The target was a Bet v I/Major latex protein domain-containing protein from Fagales.

Target sequence: MPVFGRLETEVAAKAPAYKFHEVNSKRIHETAKICPKYFQKIDLKEGEWGGEGSVTCWYFVIDGKAVMSREILEKVDNENQSVTYNVIGGVLKETYQSFKFIVQAIPKDEGSLVRWTLIYEKLNVDVPDPNAMLQFGTDVTAEIDAYLTQEELEKKTIA

Starting antibody Fv, numbered sequentially along each chain: VH: EVQLLESGGGLVQPGGSLRLSCAASGFISNDQRMSWVRQAPGKGLEWVSSISGRSGNTYYADSVKGRFTISRDNSKNTLYLQMNSLRAEDTAVYYCARGASKDIRQSQAAQVWGQGTTVTVSS VL: QAVLTQPASLSASPGASASLTCTLRSGISVGGYNIYWYQQKPGSPPQYLLRYKSDSVKQQGSGVPSRFSGSKDASANAGILLISGLQSEDEADYYCMIWGLIGFVFGGGTKLTVL

This is the structural model for those sequences.
């Protein structure tokens, strides 16, 4: 029988939470520049960058394989620094009846904590738990953190 | 019971082309994922390509992407693999495979295999 | 950095048991996967043996003797195929597989010799 599931992880980061949220909301179009190891390109298909209801196609690399996901930006919660994506096409829809990503940046005294939540329903009994996607979130967070930290260092050097 | 039979293998020069076929018999469903898996002489199994049942989306191993095209003709219950720009490393026995059940909520992994068809690429 | 690693060979005596391992690479947890097992004899296609995710999520292939069984060793991050009461006809190549994101991922195979 198909099974509903939820997986979650938290990644400690050096960059402040609001900078992660900017990447995930305002700077979506820059994601392939910010995180080129994992994202090849993102195409805007409907709506506007960072707008609720917008549709984007994400071309990314996971487990050494280049794949695509079509996603609706379902919610941008600026107060809680959280974004929710609902997967509507691409590789994940071959094995999952439904799949959502929730990414929340949480302020800490120093740096931040980035929480990834996957909410899903498997299409059939053979479908693996999506630990590979959860690990992908961890790896992406580390790459974004490195970029944001270097970006801040370059600002200080110039000033 | 589903039975699978591959054909179309042969000897071809590098840069050449071949089209493999996999005829399915028994109960048939358009909704089943079907796959090609190959085995080079003395080597292990290598996934080559799959075609999704309902969506028709296609997937390829990096080693064949851009050169091979998987397709199916549901009216003939036949899976195809068009192989272009063949290289010596494509030499292998090619198997088609699918799940054993009509019901796509059951396993769609490689539970039923054909006998294989041999492709030899040499100059 | 193979996704699935199997020992190249294994020997065991008739009547004994053989434990074939399929180790997932670091960063991929065995717990979330069905581990599929295949037997292949020379000159023949692979034959599906069984799949195992957990004791409640598993399936024996049609006509496969119950002396073939699957399990996992979480501490080793490995799937296991156990063949008990080994017979001479069990001498074969054995492959593990997982369903990856876009297609199948096979291990390199283990040659089991019964002697």
């Amino acid at each position: 029988m198909p099974v509903f599931g939820r997986l979650e992880t938290e990644v400690a980061a050096k960059a402040p939470a609001y900078k992660f949220h900017e990447v995930n909301s305002k700077r979506i179009h820059e994601t392939a520049k910010i995180c080129p190891k994992y994202f090849q390109k993102i195409d805007l298909k409907e709506g506007e960058w960072g707008g609720e209801g917008s549709v984007t196609c994400w071309y990314f690399v996971i487990d050494g394989k280049a794949v695509m996901s079509r996603e609706i930006l379902e919610k941008v919660d600026n107060e809680n620094q959280s974004v929710t994506y609902n997967v509507i096409g691409g590789v994940l829809k071959e094995t999952y009846q439904s799949f959502k990503f929730i990414v929340q940046a949480i302020p800490k005294d120093e740096g931040s904590l980035v929480r990834w939540t996957l909410i899903y329903e498997k299409l059939n009994v053979d479908v693996p738990d999506p630990n590979a996607m959860l690990q992908f979130g961890t790896d992406v967070t580390a790459e974004i953190d490195a970029y944001l930290t270097q970006e801040e260092l370059e600002k200080k050097t110039i000033a | 019971e589903v039975q699978l039979l591959e054909s179309g293998g042969g000897l071809v020069q590098p840069g050449g082309s071949l089209r493999l076929s996999c005829a399915a018999s028994g109960f048939i469903s358009n909704d089943q994922r079907m796959s090609w898996v190959r085995q080079a002489p003395g080597k292990g199994l290598e996934w080559v390509s799959s075609i999704s049942g309902r969506s028709g989306n296609t997937y390829y191993a990096d080693s064949v992407k851009g050169r091979f095209t998987i397709s199916r003709d549901n009216s003939k219950n036949t899976l195809y693999l068009q192989m272009n720009s063949l290289r010596a490393e494509d030499t292998a026995v090619y198997y088609c495979a699918r799940g054993a059940s009509k019901d796509i909520r059951q396993s769609q992994a490689a539970q039923v295999w054909g006998q294989g068809t041999t492709v030899t690429v040499s100059s | 950095q193979a996704v699935l690693t199997q020992p190249a060979s294994l020997s065991a005596s008739p009547g004994a048991s053989a434990s074939l391992t399929c180790t997932l690479r670091s960063g991929i947890s065995v717990g979330g996967y069905n581990i599929y097992w295949y037997q292949q004899k020379p000159g023949s296609p692979p034959q599906y043996l069984l799949r195992y995710k957990s004791d409640s999520v598993k399936q024996q292939g049609s006509g496969v003797p119950s002396r073939f069984s699957g399990s996992k060793d979480a501490s080793a991050n490995a799937g296991i195929l156990l063949i008990s009461g080994l017979q001479s006809e069990d001498e074969a190549d054995y492959y593990c597989m997982i369903w990856g994101l876009i297609g199948f991922v096979f291990g390199g195979g283990t040659k089991l010799t019964v002697l």

All structures and binding outcomes here were predicted by a model, not measured.

The first trial made the edit heavy-chain Q106→E, which was predicted to be neutral. This CDR-H3 glutamine only grazed target N124 and D126, and glutamate did the same, so the position probably lay too far toward the edge for the new charge to matter. The starting design remained the parent sequence.

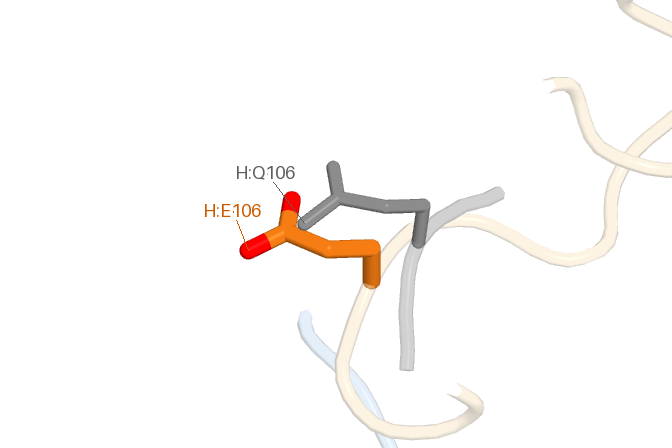
Heavy-chain Q106→E, with the old side chain gray and the new one orange; target residues, blue in close-ups, were too distant to draw here. Throughout, dashed lines are the polar contacts of just the one model drawn; the text counts only contacts that most of the models share.

The second trial combined heavy-chain S55→V and Y59→D in CDR-H2, and predicted affinity fell sharply. Both original residues hydrogen-bonded to target E94, and the tyrosine also rested against it. The variant could not be placed reliably, but valine has no hydroxyl to donate a hydrogen bond, and aspartate would bring a negative charge toward E94. Either could have done the harm, and neither was kept.

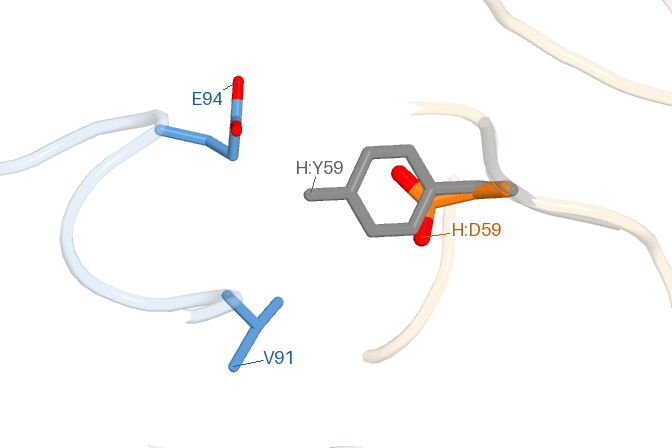
Heavy-chain Y59→D, overlaid on the parent's pose, with target V91 and E94.

In the third trial, light-chain G32→L was predicted to be deleterious. This CDR-L1 glycine formed a main-chain hydrogen bond with the backbone of target D129. The variant's binding mode was uncertain, though such a close approach of backbones plausibly left little room for leucine. Glycine stayed.

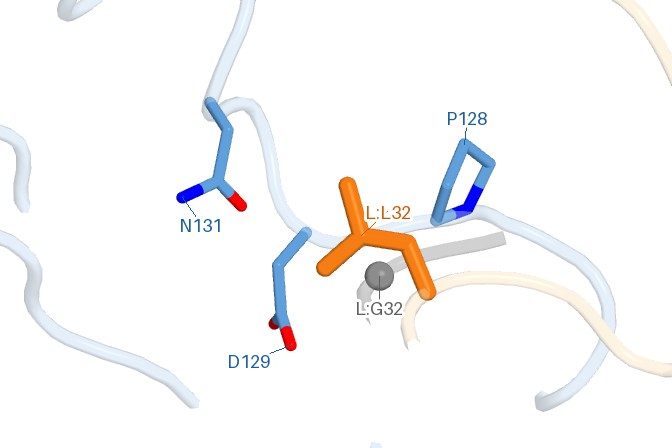
Light-chain G32→L with target P128, D129 and N131.

The fourth trial introduced light-chain K53→Y in CDR-L2, and predicted affinity rose. Lysine had formed a salt bridge with target D129 but also sat near the positively charged target K122. Tyrosine hydrogen-bonded to D129 and lay against it, apparently keeping a partner while removing a repulsion. Although light-chain R25 lost its salt bridge with target D63, the variant became the parent sequence.

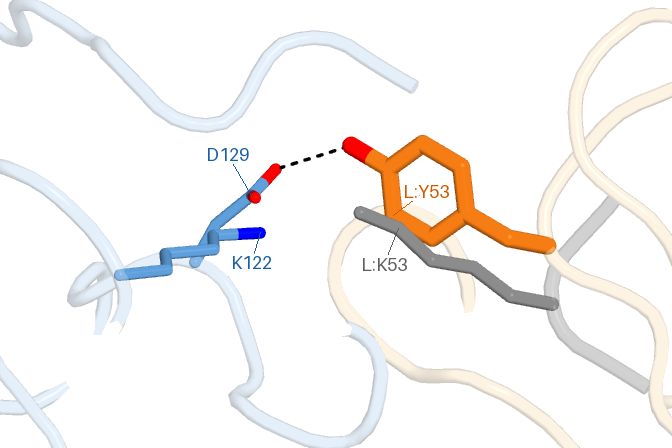
Light-chain K53→Y with target K122 and D129.

The fifth trial paired heavy-chain A110→F in CDR-H3 with light-chain G100→Q in CDR-L3, and was superior by the score. Neither original residue touched the target consistently; nor did the phenylalanine, and the glutamine merely brushed target D63. Elsewhere, heavy-chain I104 gained packing with target L123, and light-chain W99 with target T95 and V127, while heavy-chain R105 lost its backbone hydrogen bond to target V125. The benefit may have come indirectly, from the loops settling differently, and could not be assigned to either edit. Both were carried forward.

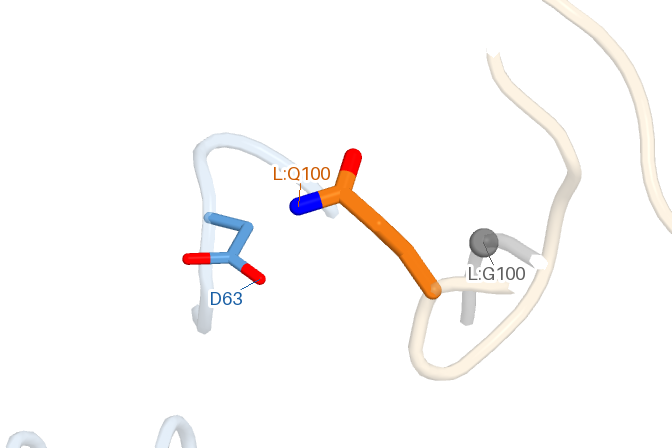
Light-chain G100→Q with target D63.

Light-chain N34→R, the sixth trial, was predicted to destabilize the complex greatly. The CDR-L1 asparagine hydrogen-bonded to the backbone of target V125 and D126 and fitted against D126. No dependable pose emerged with arginine. A short amide suits close pairing with a main chain, and a long, charged side chain probably could not reproduce that geometry. The edit was dropped.

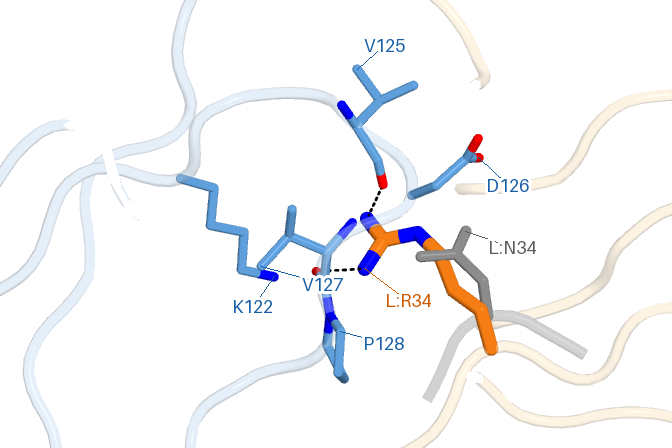
Light-chain N34→R with target K122 and V125 through P128.

The seventh trial made light-chain W99→F in CDR-L3, and predicted affinity increased. Tryptophan had contacted target T95, D126 and V127, whereas phenylalanine contacted T95, D126 and P128. Heavy-chain R105 recovered its backbone bond to target V125, while heavy-chain I104 gave up its packing with target L123 and its backbone bond to target N124. A slimmer side chain may have let this target loop sit more comfortably between the antibody chains. The edit joined the parent sequence.

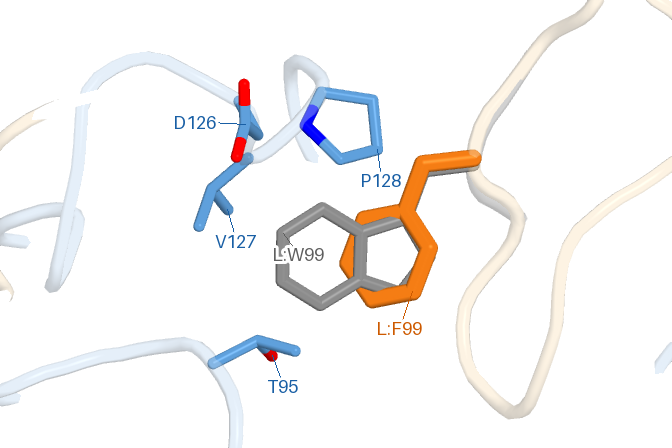
Light-chain W99→F with target T95, D126, V127 and P128.

The eighth trial, light-chain G32→K with F99→E, was far inferior by the score. The new contacts could not be read with confidence. Lysine may have crowded the backbone pairing with target D129, as suspected for leucine earlier, while glutamate would have replaced a ring lying against target D126 with a like charge. Their effects could not be separated, and both were discarded.

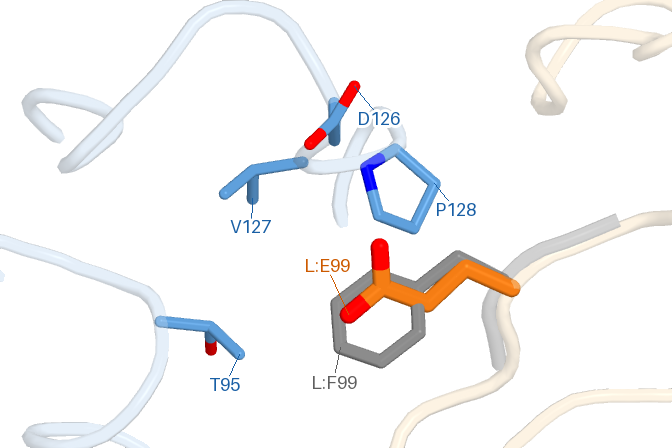
Light-chain F99→E, overlaid on the parent's pose, with target T95, D126, V127 and P128.

With heavy-chain S55→A and Q108→N in the ninth trial, predicted affinity decreased. Alanine lost the serine's hydrogen bond to target E94 and scarcely reached that residue. In CDR-H3, asparagine preserved the backbone hydrogen bond that glutamine had made to target D126, and light-chain I102 gained contact with target V67. The missing hydroxyl was the likelier cause, although it was not tested alone. The parent sequence stood.

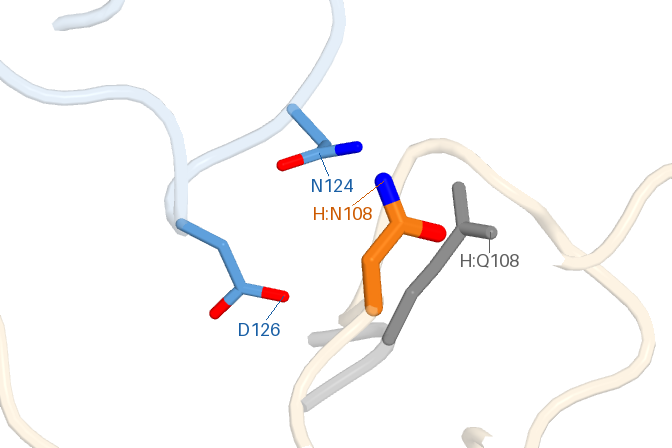
Heavy-chain Q108→N with target N124 and D126.

The tenth trial combined heavy-chain N57→R in CDR-H2 with light-chain Y36→R in CDR-L1, and was predicted to be strongly deleterious. Heavy-chain R57 exchanged a hydrogen bond to target E94 for a salt bridge. Light-chain R36 did likewise at target D126 and also bonded to its backbone, and both positions kept their packing. Heavy-chain R105 gained a salt bridge with target E121, but heavy-chain S107 lost its hydrogen bond to D126.

These mostly attractive contacts did not explain so large a decline. Perhaps burying bulky charged groups, and disturbing the bonds around D126, cost more than the salt bridges returned. Neither edit was retained.

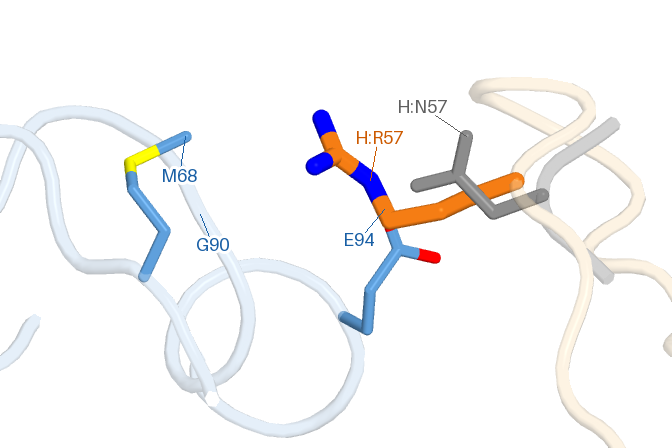
Heavy-chain N57→R with target M68, G90 and E94.

In the eleventh trial, heavy-chain S107→F accompanied light-chain N34→R, and predicted affinity fell steeply. In the parent sequence, the CDR-H3 serine hydrogen-bonded to target D126 and the asparagine to the backbone of target V125. The variant had no trustworthy pose. Phenylalanine cannot supply the serine's bond, but N34→R had already been very damaging alone, so any added cost remained unknown. Both were set aside.

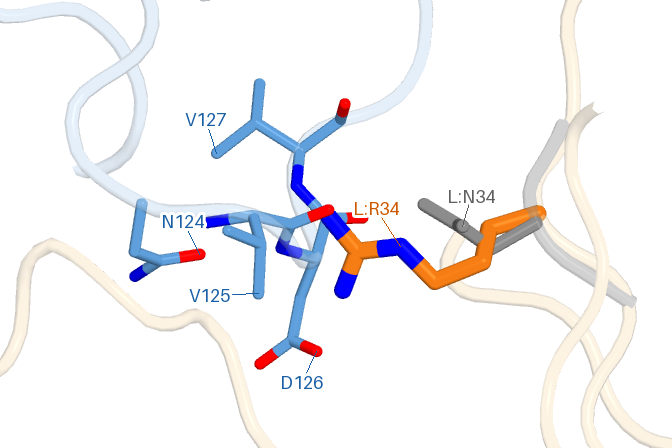
Light-chain N34→R, overlaid on the parent's pose, with target N124 through V127.

The twelfth trial made heavy-chain Q106→R and light-chain I102→E, which together were predicted to destabilize the complex severely. The glutamine had only skimmed target N124 through D126, while the CDR-L3 isoleucine leaned on target K65. Glutamate might seem a natural partner for lysine, but much of a lysine side chain is hydrocarbon, which isoleucine suits. With the variant's placement unresolved, the arginine could equally have been responsible. The parent sequence was unchanged.

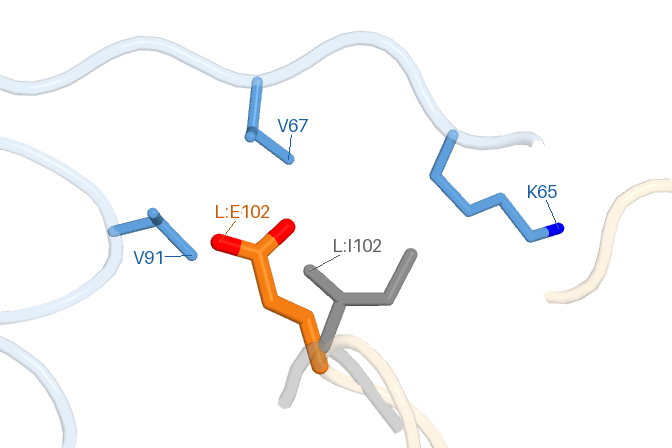
Light-chain I102→E, overlaid on the parent's pose, with target K65, V67 and V91.

Heavy-chain Y59→K and Q106→E, in the thirteenth trial, were predicted to be beneficial. Lysine replaced the tyrosine's hydrogen bond and packing at target E94 with a salt bridge, while position 106 remained barely in contact. Packing appeared between heavy-chain D62 and target K65, light-chain F99 and target V127, and light-chain L101 and target I62. Heavy-chain N57 lost its hydrogen bond to E94, and light-chain V57 its contact with target M1.

Since Q106→E had been neutral in the starting design, the new charge pair was the more plausible source of the gain, though lysine was not tried alone. That reading also fitted the poor result of the variant with aspartate at this position. Both edits entered the parent sequence.

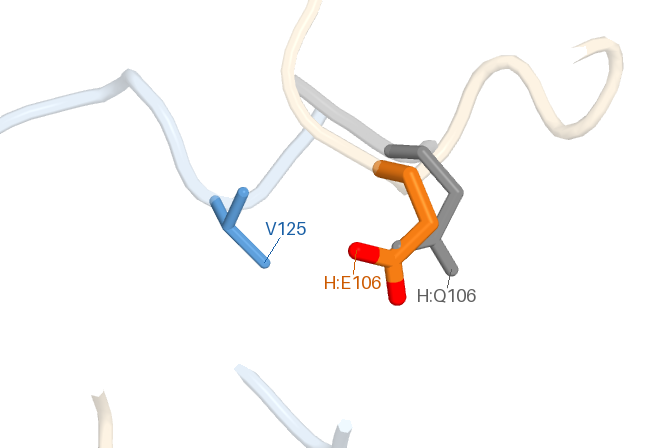
Heavy-chain Q106→E with target V125.

The fourteenth trial paired heavy-chain A109→L with light-chain L101→D, and predicted affinity decreased greatly. The CDR-H3 alanine had made a backbone hydrogen bond to target D126, and the CDR-L3 leucine had nestled among target I62, V91, L92 and T95. The model could not settle on a pose for the variant. Aspartate would suit that largely hydrophobic patch poorly, and the new leucine may also have crowded D126. Neither edit was kept.

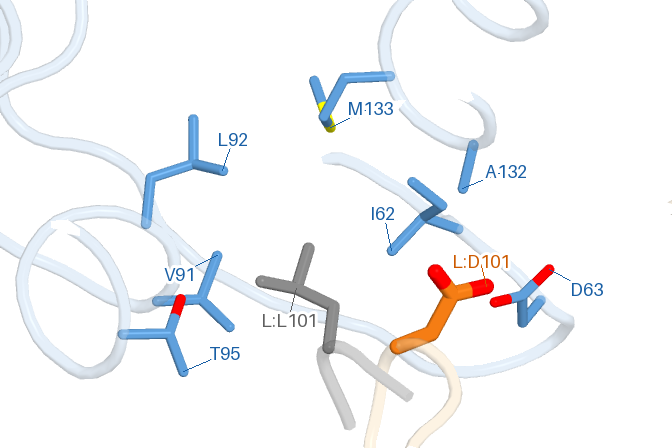
Light-chain L101→D, overlaid on the parent's pose, with target residues including I62, V91, L92 and T95.

The fifteenth trial introduced light-chain F99→R, and predicted affinity was about unchanged. Arginine still lay against target D126 but lacked the ring's contacts with target T95 and V127. Light-chain I102 gained packing with target V67, while heavy-chain D62 lost it with target K65 and light-chain L101 with target I62. An aromatic ring thus seemed dispensable, perhaps because a positive charge near D126 offset the lost packing, although no salt bridge appeared. Phenylalanine was retained.

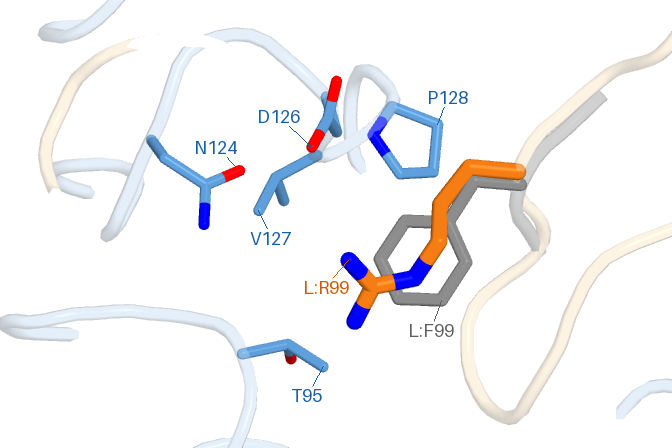
Light-chain F99→R with target T95, N124, D126, V127 and P128.

The best design came from the thirteenth trial and carried heavy-chain Y59→K, Q106→E and A110→F with light-chain K53→Y, W99→F and G100→Q. It was far superior to the start by the score, and its interface was modelled with confidence.

Final sequence: VH: EVQLLESGGGLVQPGGSLRLSCAASGFISNDQRMSWVRQAPGKGLEWVSSISGRSGNTKYADSVKGRFTISRDNSKNTLYLQMNSLRAEDTAVYYCARGASKDIRESQAFQVWGQGTTVTVSS VL: QAVLTQPASLSASPGASASLTCTLRSGISVGGYNIYWYQQKPGSPPQYLLRYYSDSVKQQGSGVPSRFSGSKDASANAGILLISGLQSEDEADYYCMIFQLIGFVFGGGTKLTVL

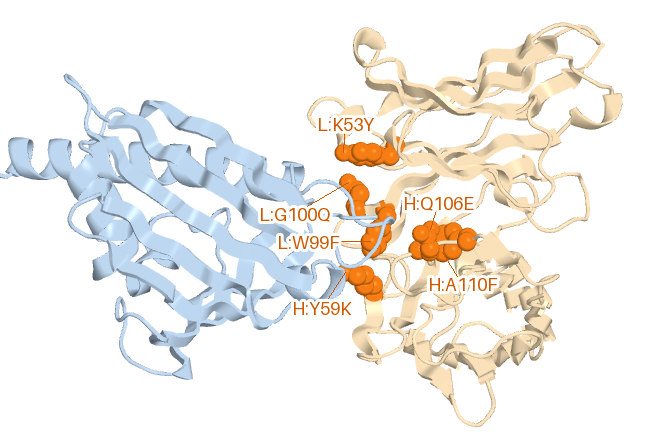
The whole final complex, with the target pale blue, the antibody pale orange and side chains that differ from the start as orange spheres.

Overall, the predictions favored a close polar fit around the target loop from V125 to D129. Target D126 received hydrogen bonds from heavy-chain S107, light-chain Y36 and the backbone of heavy-chain Q108 and A109, while heavy-chain R105 and light-chain G32 and N34 held the loop's main chain. Glycine was preferred at light-chain 32, asparagine at 34, and tyrosine over lysine at 53, near target K122 and D129. At light-chain 99, phenylalanine surpassed tryptophan, and arginine was tolerated.

Beyond that loop, the favored designs met target E94 with serine at heavy-chain 55 and lysine at 59, covered the patch around target V91 with hydrophobic light-chain L101, and kept light-chain I102 against target K65, though these preferences rested on paired edits. The predictions argued against enlarging the small residues that gripped the loop, placing acids at close contacts with E94, D126 or the hydrophobic patch, and assuming that an arginine salt bridge would improve on a well-fitted hydrogen bond.